The starting design is an antibody Fv, a heavy and a light variable domain, set against a largely helical DUF1798 family protein from Bacillaceae.

Target sequence: MNNNDLEKYTKELVFYTEESYQRYFELMEDESINYDFFEVVKPYADKVKDVADEWKNIATIWIKEEKPKYLHLIQIETTYDHILSFTVSGFYRDTKQKRFKDTYQSILYVLNQIVEK

Starting design: VH: EVKLVESGGGLVQPGGSLSLSCAASGFTFSDYTMTWVRQPPGKALEWLALIRDKAYGSTTEYSASVKGRFTISRDNSQSILYLQMNALRAEDSATYYCTRDPQSPSDTEYWGQGTTLTVSS VL: DIQMTQSPASLSVSVGETVTITCRATKNIENRLAWYQQKQGRSPQLLVYAAKVLLDGVPSRFSGSGSGTQFSLRINSLQSEDFGNYYCQHRSLKIRTFGGGTKLEIK

Computed backbone of the complex, before any changes:
């Protein structure tokens, strides 16, 4: 509804984005790690989606009402899609490292603009 | 509501063994990564070990300072975290804390009150 | 292994001043750094994770910065409740190494 809710959900998505980034690189450093889809990946993805859905709704309203200078609606929609794919792809070794890093930076650029620390 | 209560500290001789426990309540214990951290009187915090949640297979990690001497474990049915300490040395004298990792920015990291171990000859 | 070096070891400052505490890692840890506050006689509290992200309830006068091997915690307009010990921590899914701490005292 308001800036507190937008900030709350944005910070939650930052948390999941950072955690997924760290998970991927630790996965790449330790070949013994394997993540079960039903016990680990799916529950995580569902949790992220629940927060991302709320974030997208609130951020869309915020863009239309406040019209921030450096953010547009398409960036909200793109970031939503990236968050959903990024937080899943971080569980798998075959995810390409350069693309993963680039997506991470793109997600955080948008999320940090909203947080405005 | 979230509570972590350490117990089992006391006085031991060098070379001795002691088991600490941390009783957890107010949250779904098996869903959280738990750690042990110690602090000697007037000195810095030192991380000792972690044990991951059930979904990650309750896997463990240790600091170099205690690897091979200390063992972290958990009983998810009773919501108890353990630290088995063997081959104790004077430098192991400290207050020992259990902690619960956060899972979101609003899910604070919880620390117990600590239990004190003194290793003295 | 990766070591964390904090400086200064102690600071004596007045309410209202701005302070900066630094932390250096012996290897590149990217943004995998946390900051803790420990008030006398109390358990530590996590303030910052991922170098820059404040936990809920942490006053906005706190800010974290840095990446790689060099990190800072800045406290603007210091309040009386901010005195105590501050620790950086290499915080990852695998490693939780603390720095040596910084004692922040009233001048």
């Amino acid at each position: 509804m308001n800036n507190n809710d937008l900030e709350k959900y944005t910070k939650e998505l930052v948390f999941y984005t950072e955690e997924s980034y760290q998970r991927y690189f630790e996965l790449m450093e330790d070949e013994s790690i394997n993540y079960d889809f039903f016990e680990v990946v799916k529950p995580y993805a569902d949790k992220v989606k629940d927060v991302a859905d709320e974030w997208k709704n609130i951020a869309t309203i915020w863009i239309k009402e406040e019209k921030p200078k450096y953010l547009h609606l398409i960036q909200i929609e793109t970031t939503y899609d990236h968050i959903l794919s990024f937080t899943v792809s971080g569980f798998y070794r075959d995810t390409k490292q350069k693309r993963f890093k680039d997506t991470y930076q793109s997600i955080l650029y948008v999320l940090n603009q909203i947080v405005e620390k | 509501e979230v509570k972590l209560v350490e117990s089992g500290g006391g006085l031991v001789q060098p070379g001795g063994s002691l088991s600490l426990s941390c009783a957890a309540s107010g949250f779904t214990f098996s869903d959280y990564t738990m750690t042990w951290v110690r602090q000697p009187p007037g000195k810095a915090l030192e991380w000792l070990a972690l044990i991951r949640d059930k979904a990650y297979g309750s896997t463990t990690e240790y600091s170099a300072s205690v690897k091979g001497r200390f063992t972290i474990s958990r009983d998810n049915s009773q919501s108890i975290l353990y630290l088995q300490m063997n081959a104790l040395r004077a430098e192991d004298s400290a207050t020992y804390y259990c902690t619960r990792d956060p899972q979101s920015p609003s899910d604070t990291e919880y620390w117990g009150q600590g239990t004190t171990l003194t290793v003295s000859s | 292994d990766i070591q964390m070096t904090q400086s200064p070891a102690s600071l004596s400052v007045s309410v209202g001043e701005t302070v900066t505490i630094t932390c250096r890692a012996t290897k590149n840890i990217e943004n995998r750094l946390a900051w803790y506050q420990q008030k006398q006689g109390r358990s530590p509290q996590l303030l910052v994770y991922a170098a820059k992200v404040l936990l809920d309830g942490v006053p906005s006068r706190f800010s974290g910065s840095g990446s790689g091997t060099q990190f800072s915690l800045r406290i603007n307009s210091l309040q009386s409740e901010d005195f105590g010990n501050y620790y950086c921590q290499h915080r990852s899914l695998k490693i939780r190494t603390f720095g040596g701490g910084t004692k922040l005292e009233i001048k």

Residues are numbered sequentially along each chain, not by an antibody convention, and those marked heavy or light belong to the binder. All structures and outcomes here come from computation, and no affinity has been measured.

The Fv lies along the target helix that carries Lys11, Phe15 and Glu26. At one end, heavy Pro105 rests on target Lys11, Glu12 and Phe15, light Tyr49 also meets Phe15, and light Val53 lies against Val14. In the middle, light Ala50 sits on target Glu18, light Asn31 hydrogen-bonds to Glu18 and Tyr104, and light Arg32 leans on Gln22.

Farther along, light Ser92 and the backbone of light Leu93 hydrogen-bond to target Glu26. Leu93 also lies against target Arg23 and Glu26, and light Lys94 forms a salt bridge with Asp30. Heavy Tyr56 hydrogen-bonds to target Arg23 and reaches the loop residues Tyr35 and Val40. This design is the first reference, against which candidates are built and judged until one outranks it.

## Candidate 1: heavy Ser106 and light Arg32

Changing heavy Ser106 to Asn and light Arg32 to Lys is predicted to impair binding severely. Ser106, in CDR-H3, has no lasting contact with the target, while Arg32, in CDR-L1, rests on target Gln22. The edited Fv cannot be placed reliably, so there are no new contacts to compare. Both edits are chemically mild, and either or both could be responsible. The reference is unchanged.

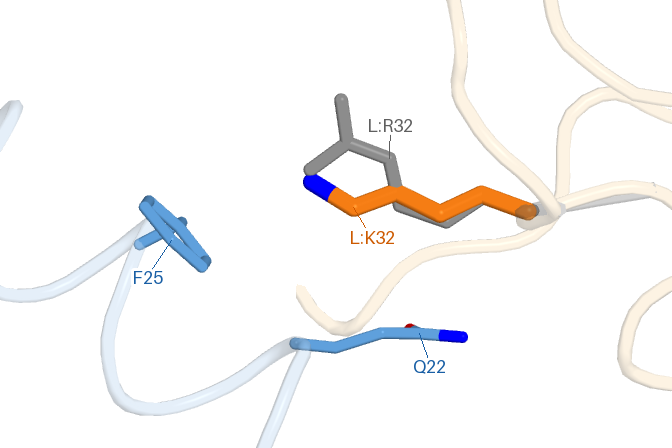
Light Arg32 to Lys near target Gln22 and Phe25, with the old side chain in gray, the new one in orange and target residues in blue. These views use one predicted model apiece and draw its polar contacts as dashes; the description keeps to bonds found in a majority of the models.

## Candidate 2: light Lys94

With light Lys94 changed to Thr, the modelled interaction gets much weaker. The CDR-L3 lysine pairs with target Asp30 in the reference, and the candidate has no dependable binding position. Threonine is short and uncharged, so the likely cost is the loss of a long, positive side chain beside an acidic patch. Lys94 stays.

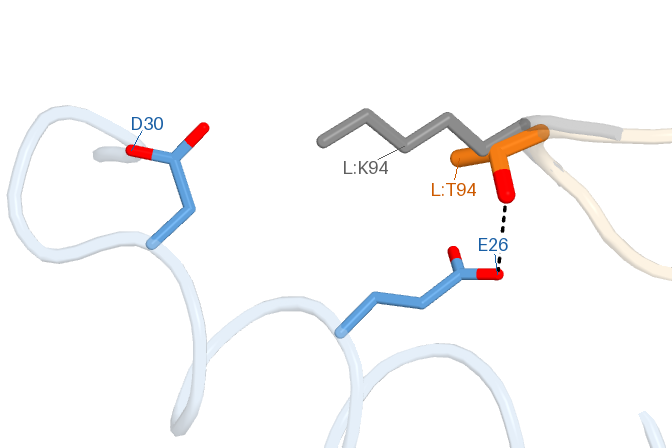
Light Lys94 to Thr, shown with target Glu26 and Asp30.

## Candidate 3: heavy Ser104

Editing heavy Ser104 to Arg makes the Fv far less likely to bind, by the model. This CDR-H3 serine only grazes target Phe15, and with arginine the model settles on no convincing complex. A large, charged side chain may crowd the loop next to heavy Pro105, although the contacts cannot confirm this. The edit is dropped.

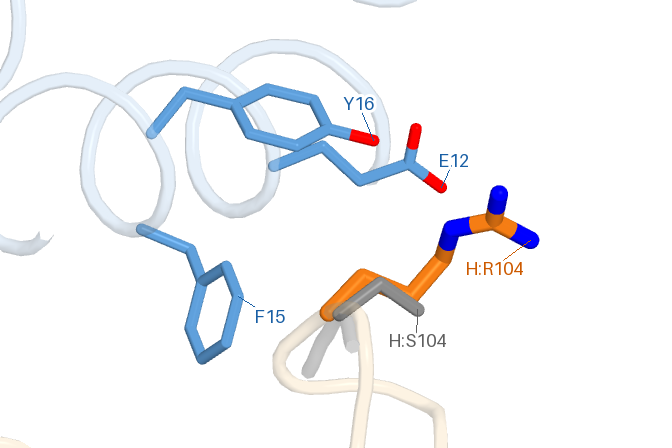
Heavy Ser104 to Arg, shown with target Glu12, Phe15 and Tyr16.

## Candidate 4: light Tyr49

Changing light Tyr49 to Asp is predicted to weaken binding. Although it is a framework residue, the tyrosine lies directly against target Phe15. Aspartate hardly reaches that ring, and heavy Pro105 also loses its contact with target Glu12. A small, charged group is probably a poor substitute for an aromatic surface at this hydrophobic spot. The reference keeps its tyrosine.

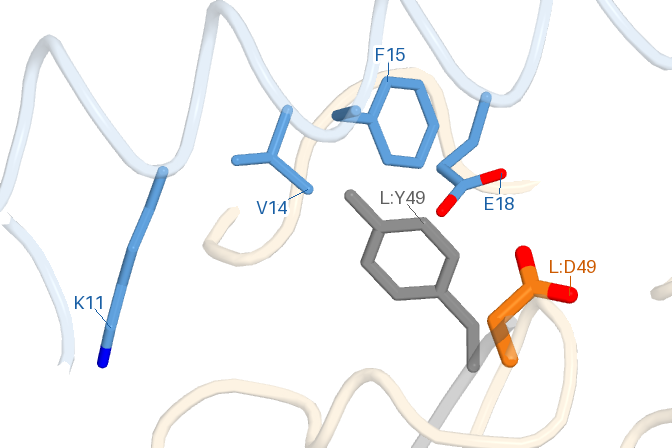
Light Tyr49 to Asp, shown with target Lys11, Val14, Phe15 and Glu18.

## Candidate 5: light Ser92

When light Ser92 is changed to Gly, the Fv is predicted to bind far worse. The serine hydrogen-bonds to target Glu26, whereas the glycine version cannot be positioned with confidence. Glycine removes the hydroxyl and allows more backbone motion, and either effect could unsettle CDR-L3. Ser92 is retained.

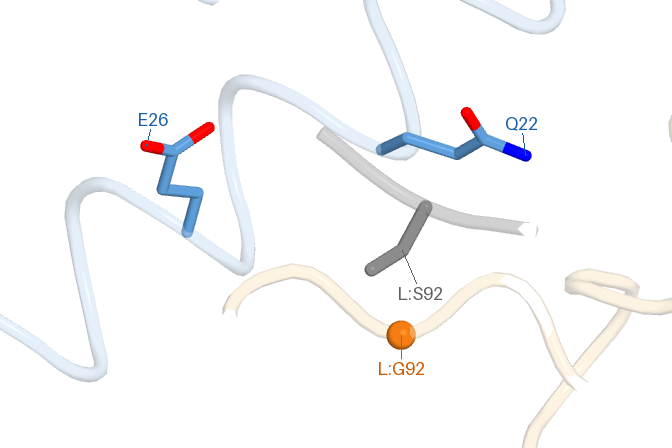
Light Ser92 to Gly, shown with target Gln22 and Glu26.

## Candidate 6: heavy Arg52 and Gln103

Changing heavy Arg52 to Lys and heavy Gln103 to Lys is predicted to improve binding. Arg52, in CDR-H2, makes no persistent contact, but Lys52 forms a salt bridge with target Glu26. In CDR-H3, Gln103 only brushes target Phe15 and Tyr16, and Lys103 comes close to the like charge of target Lys47.

The new salt bridge is the easier explanation, since the pair of lysines should repel. Neither edit is tested alone, however, so the gain belongs to the combination. Both enter the new reference.

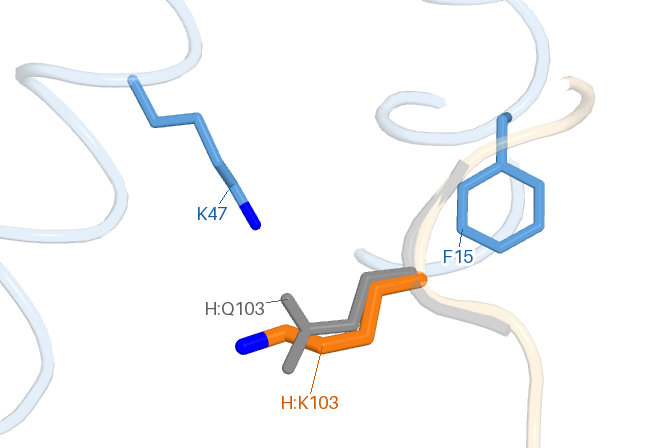
Heavy Gln103 to Lys, shown with target Phe15 and Lys47.

## Candidate 7: heavy Ser106 and light Lys94

With heavy Ser106 changed to Lys and light Lys94 to Asn, the modelled interaction gets far weaker. Ser106 still has no stable partner in the reference, while Lys94 lies against target Glu26 and pairs with Asp30. No reliable complex emerges for the candidate. The result fits candidate 2, where Lys94 also gives way to a shorter, neutral residue, but the heavy edit may contribute too. Neither is kept.

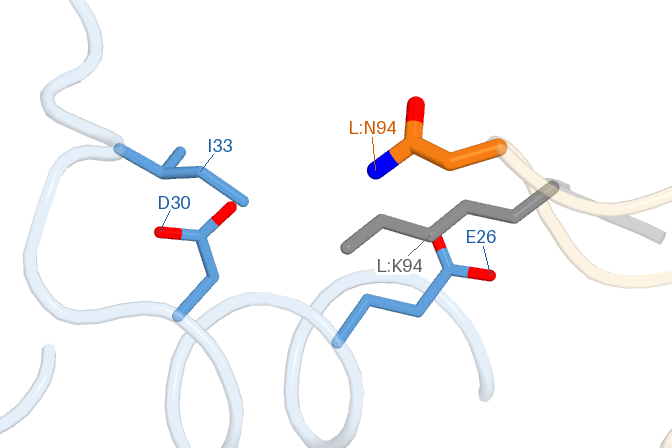
Light Lys94 to Asn, shown with target Glu26, Asp30 and Ile33.

## Candidate 8: heavy Pro102

Editing heavy Pro102 to Ile is predicted to strengthen binding. The CDR-H3 proline only skims target Phe15, while isoleucine sits firmly against the ring. Its branched hydrocarbon side chain plausibly covers more of this nonpolar surface.

The light chain adjusts as well. Light Val53 now rests on target Lys11, the backbone of light Leu54 hydrogen-bonds to the same lysine, and light Lys94 gains a salt bridge with target Glu26. Light Ala50 loses its contact with target Glu18. This candidate becomes the reference.

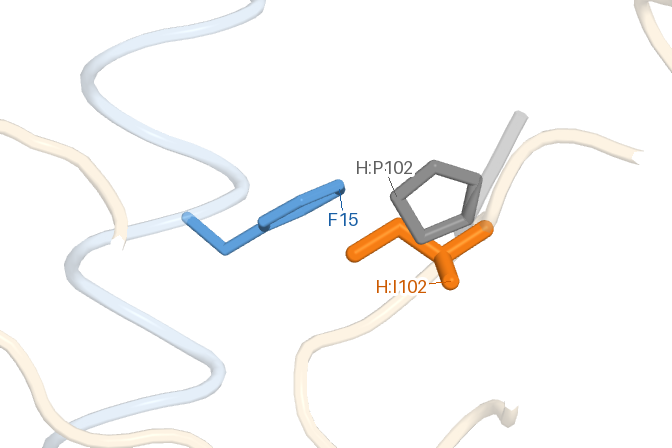
Heavy Pro102 to Ile, shown with target Phe15.

## Candidate 9: heavy Ser106 and light Glu30

Changing heavy Ser106 to Gly and light Glu30 to Tyr leaves the Fv less likely to bind, by the model. Ser106 lightly touches target Glu12, and glycine has no steady partner. In CDR-L1, the faint contact of Glu30 with target Tyr21 gives way to Tyr30 lying against target Phe25.

Elsewhere, light Arg32 gains a salt bridge with target Glu29, light Ala50 regains Glu18, and light Val53 moves from Lys11 to Val14. Heavy Lys52 loses its salt bridge with target Glu26, and heavy Tyr56 no longer presses against Arg23. The losses appear to outweigh an attractive new aromatic contact, though neither edit can be blamed alone. The reference stands.

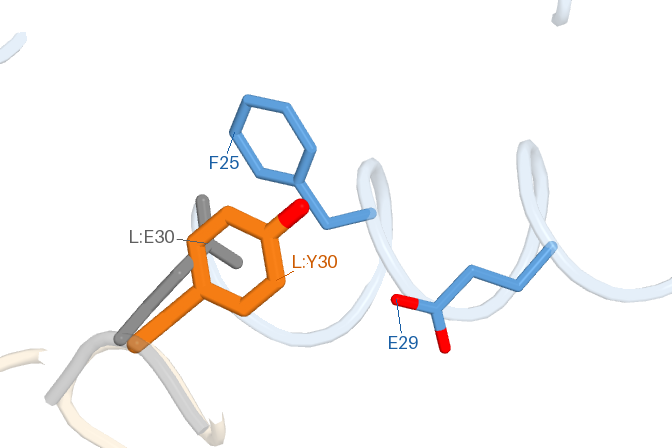
Light Glu30 to Tyr, shown with target Phe25 and Glu29, with the old binder laid onto the new pose.

## Candidate 10: light Arg32

With light Arg32 changed to Gln, the Fv is predicted to bind better. Both side chains rest on target Gln22, so the visible differences lie elsewhere. Light Glu30 now lies against target Tyr21 and hydrogen-bonds to it, and light Asn31 regains its hydrogen bond to target Tyr104. Light Lys94 gives up its salt bridge with target Glu26.

A shorter, neutral residue may let CDR-L1 settle closer to the two tyrosines. Gln32 is carried into the new reference.

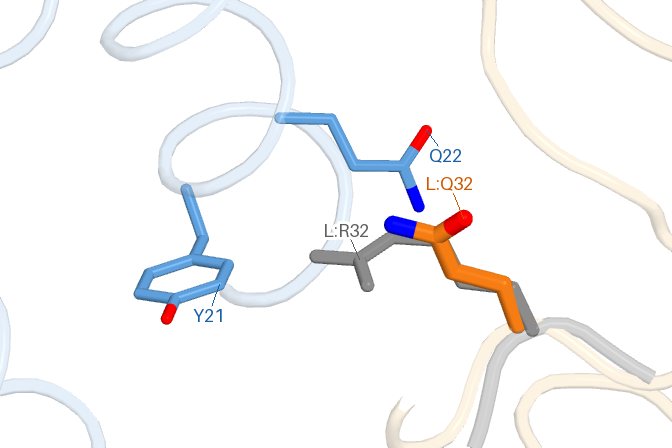
Light Arg32 to Gln, shown with target Tyr21 and Gln22.

## Candidate 11: light Ala50

Changing light Ala50 to Leu is predicted to impair binding. Either residue at this CDR-L2 position contacts target Glu18. With leucine, however, light Glu30 no longer lies against target Tyr21, and light Asn31 loses its hydrogen bond to target Tyr104. The extra bulk may push neighbouring CDR-L1 away from the surface. Alanine stays.

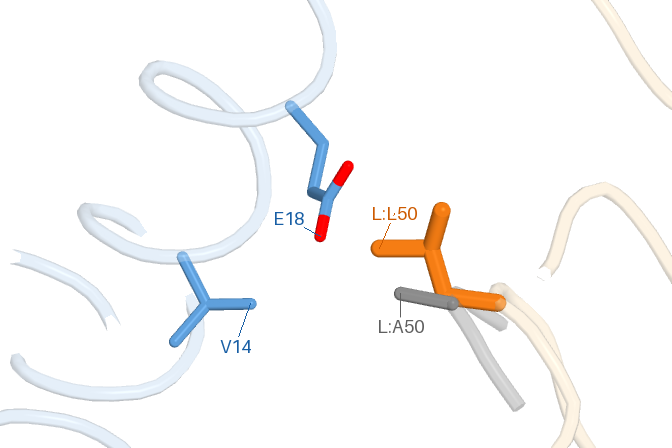
Light Ala50 to Leu, shown with target Val14 and Glu18.

## Candidate 12: heavy Tyr56 and light Leu93

When heavy Tyr56 is changed to Trp and light Leu93 to Tyr, the modelled interaction gets weaker. In CDR-H2, Tyr56 hydrogen-bonds to target Arg23 and lies against Arg23, Tyr35 and Val40. Trp56 instead rests on Glu19, Arg23 and Glu26, without the hydrogen bond or the loop contacts.

Light Leu93 touches target Gln22 and Arg23, whereas Tyr93 touches Glu19 and Gln22, and both keep a backbone hydrogen bond to Gln22. Trading hydrophobic loop residues for acidic neighbours could explain the decline, but the two edits cannot be separated. Both are dropped.

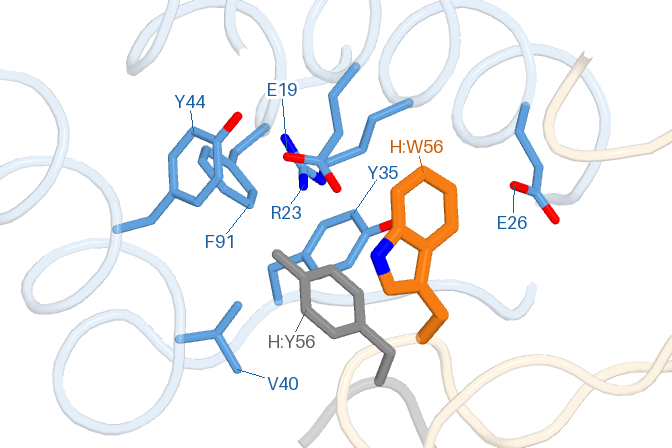
Heavy Tyr56 to Trp, shown with target Glu19, Arg23, Glu26, Tyr35, Val40, Tyr44 and Phe91.

## Candidate 13: heavy Lys103

Editing heavy Lys103 to Phe is predicted to weaken binding sharply. Lysine only brushes target Phe15, Tyr16 and Lys47, and phenylalanine makes similarly slight contact with Phe15 and Tyr16. Removing a charge near Lys47 might seem helpful, and the contacts do not explain so large a decline. Lys103 remains.

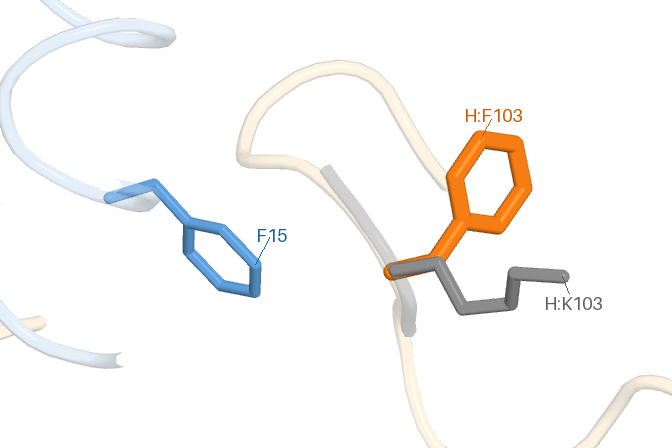
Heavy Lys103 to Phe, shown with target Phe15.

## Candidate 14: light Lys52

Changing light Lys52 to Arg leaves predicted binding about the same. The CDR-L2 lysine scarcely reaches target Glu116, while arginine forms a salt bridge with it. An ion pair at the edge of an interface may gain little over interactions with water. The edit is not adopted.

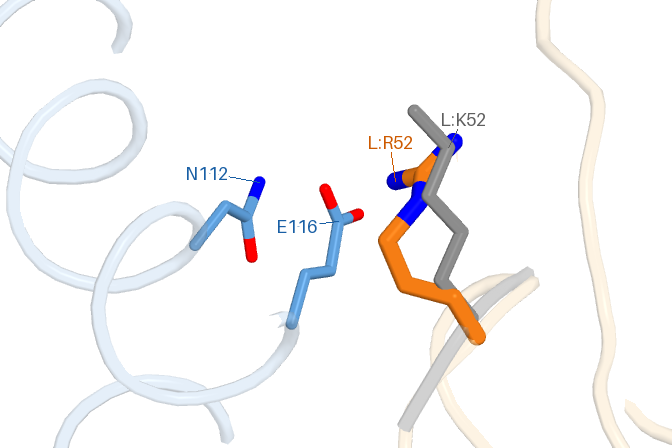
Light Lys52 to Arg, shown with target Asn112 and Glu116.

## The final design and its target

The best design is candidate 10, which carries heavy Arg52 to Lys, Pro102 to Ile and Gln103 to Lys, together with light Arg32 to Gln. It is predicted to bind far better than the starting design, and its interface is modelled with confidence.

Final design: VH: EVKLVESGGGLVQPGGSLSLSCAASGFTFSDYTMTWVRQPPGKALEWLALIKDKAYGSTTEYSASVKGRFTISRDNSQSILYLQMNALRAEDSATYYCTRDIKSPSDTEYWGQGTTLTVSS VL: DIQMTQSPASLSVSVGETVTITCRATKNIENQLAWYQQKQGRSPQLLVYAAKVLLDGVPSRFSGSGSGTQFSLRINSLQSEDFGNYYCQHRSLKIRTFGGGTKLEIK

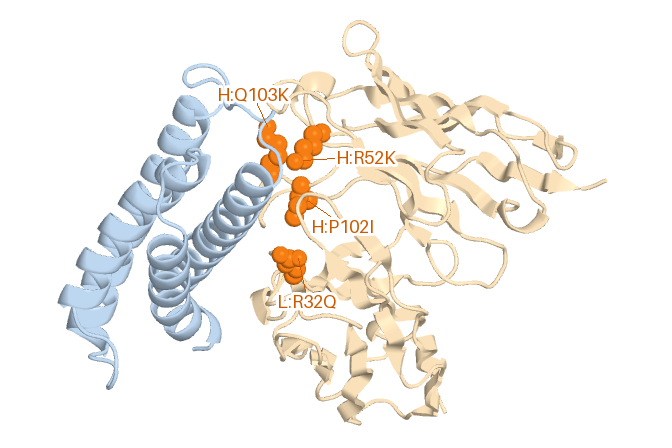
The whole final complex, with the target in pale blue, the binder in pale orange and side chains that differ from the start as orange spheres.

The predictions favor nonpolar and aromatic cover for target Phe15, supplied by heavy Ile102, heavy Pro105 and light Tyr49. Around target Glu18, Tyr21, Gln22 and Tyr104, they favor a small light Ala50 and a neutral light Gln32, with light Glu30 and Asn31 providing hydrogen bonds.

Near target Glu26, the favored arrangement has lysines at heavy 52 and light 94 and serine at light 92, although heavy Glu61 remains a like charge close by. Heavy Tyr56 and light Leu93 cover target Arg23, with the tyrosine also reaching Tyr35 and Val40.

The predictions disfavor short, neutral replacements at light 94, glycine at light 92, aspartate at light 49, leucine at light 50, phenylalanine at heavy 103 and arginine at heavy 104. An added contact at the rim is expected to offer little in itself, especially if established contacts are lost along the way.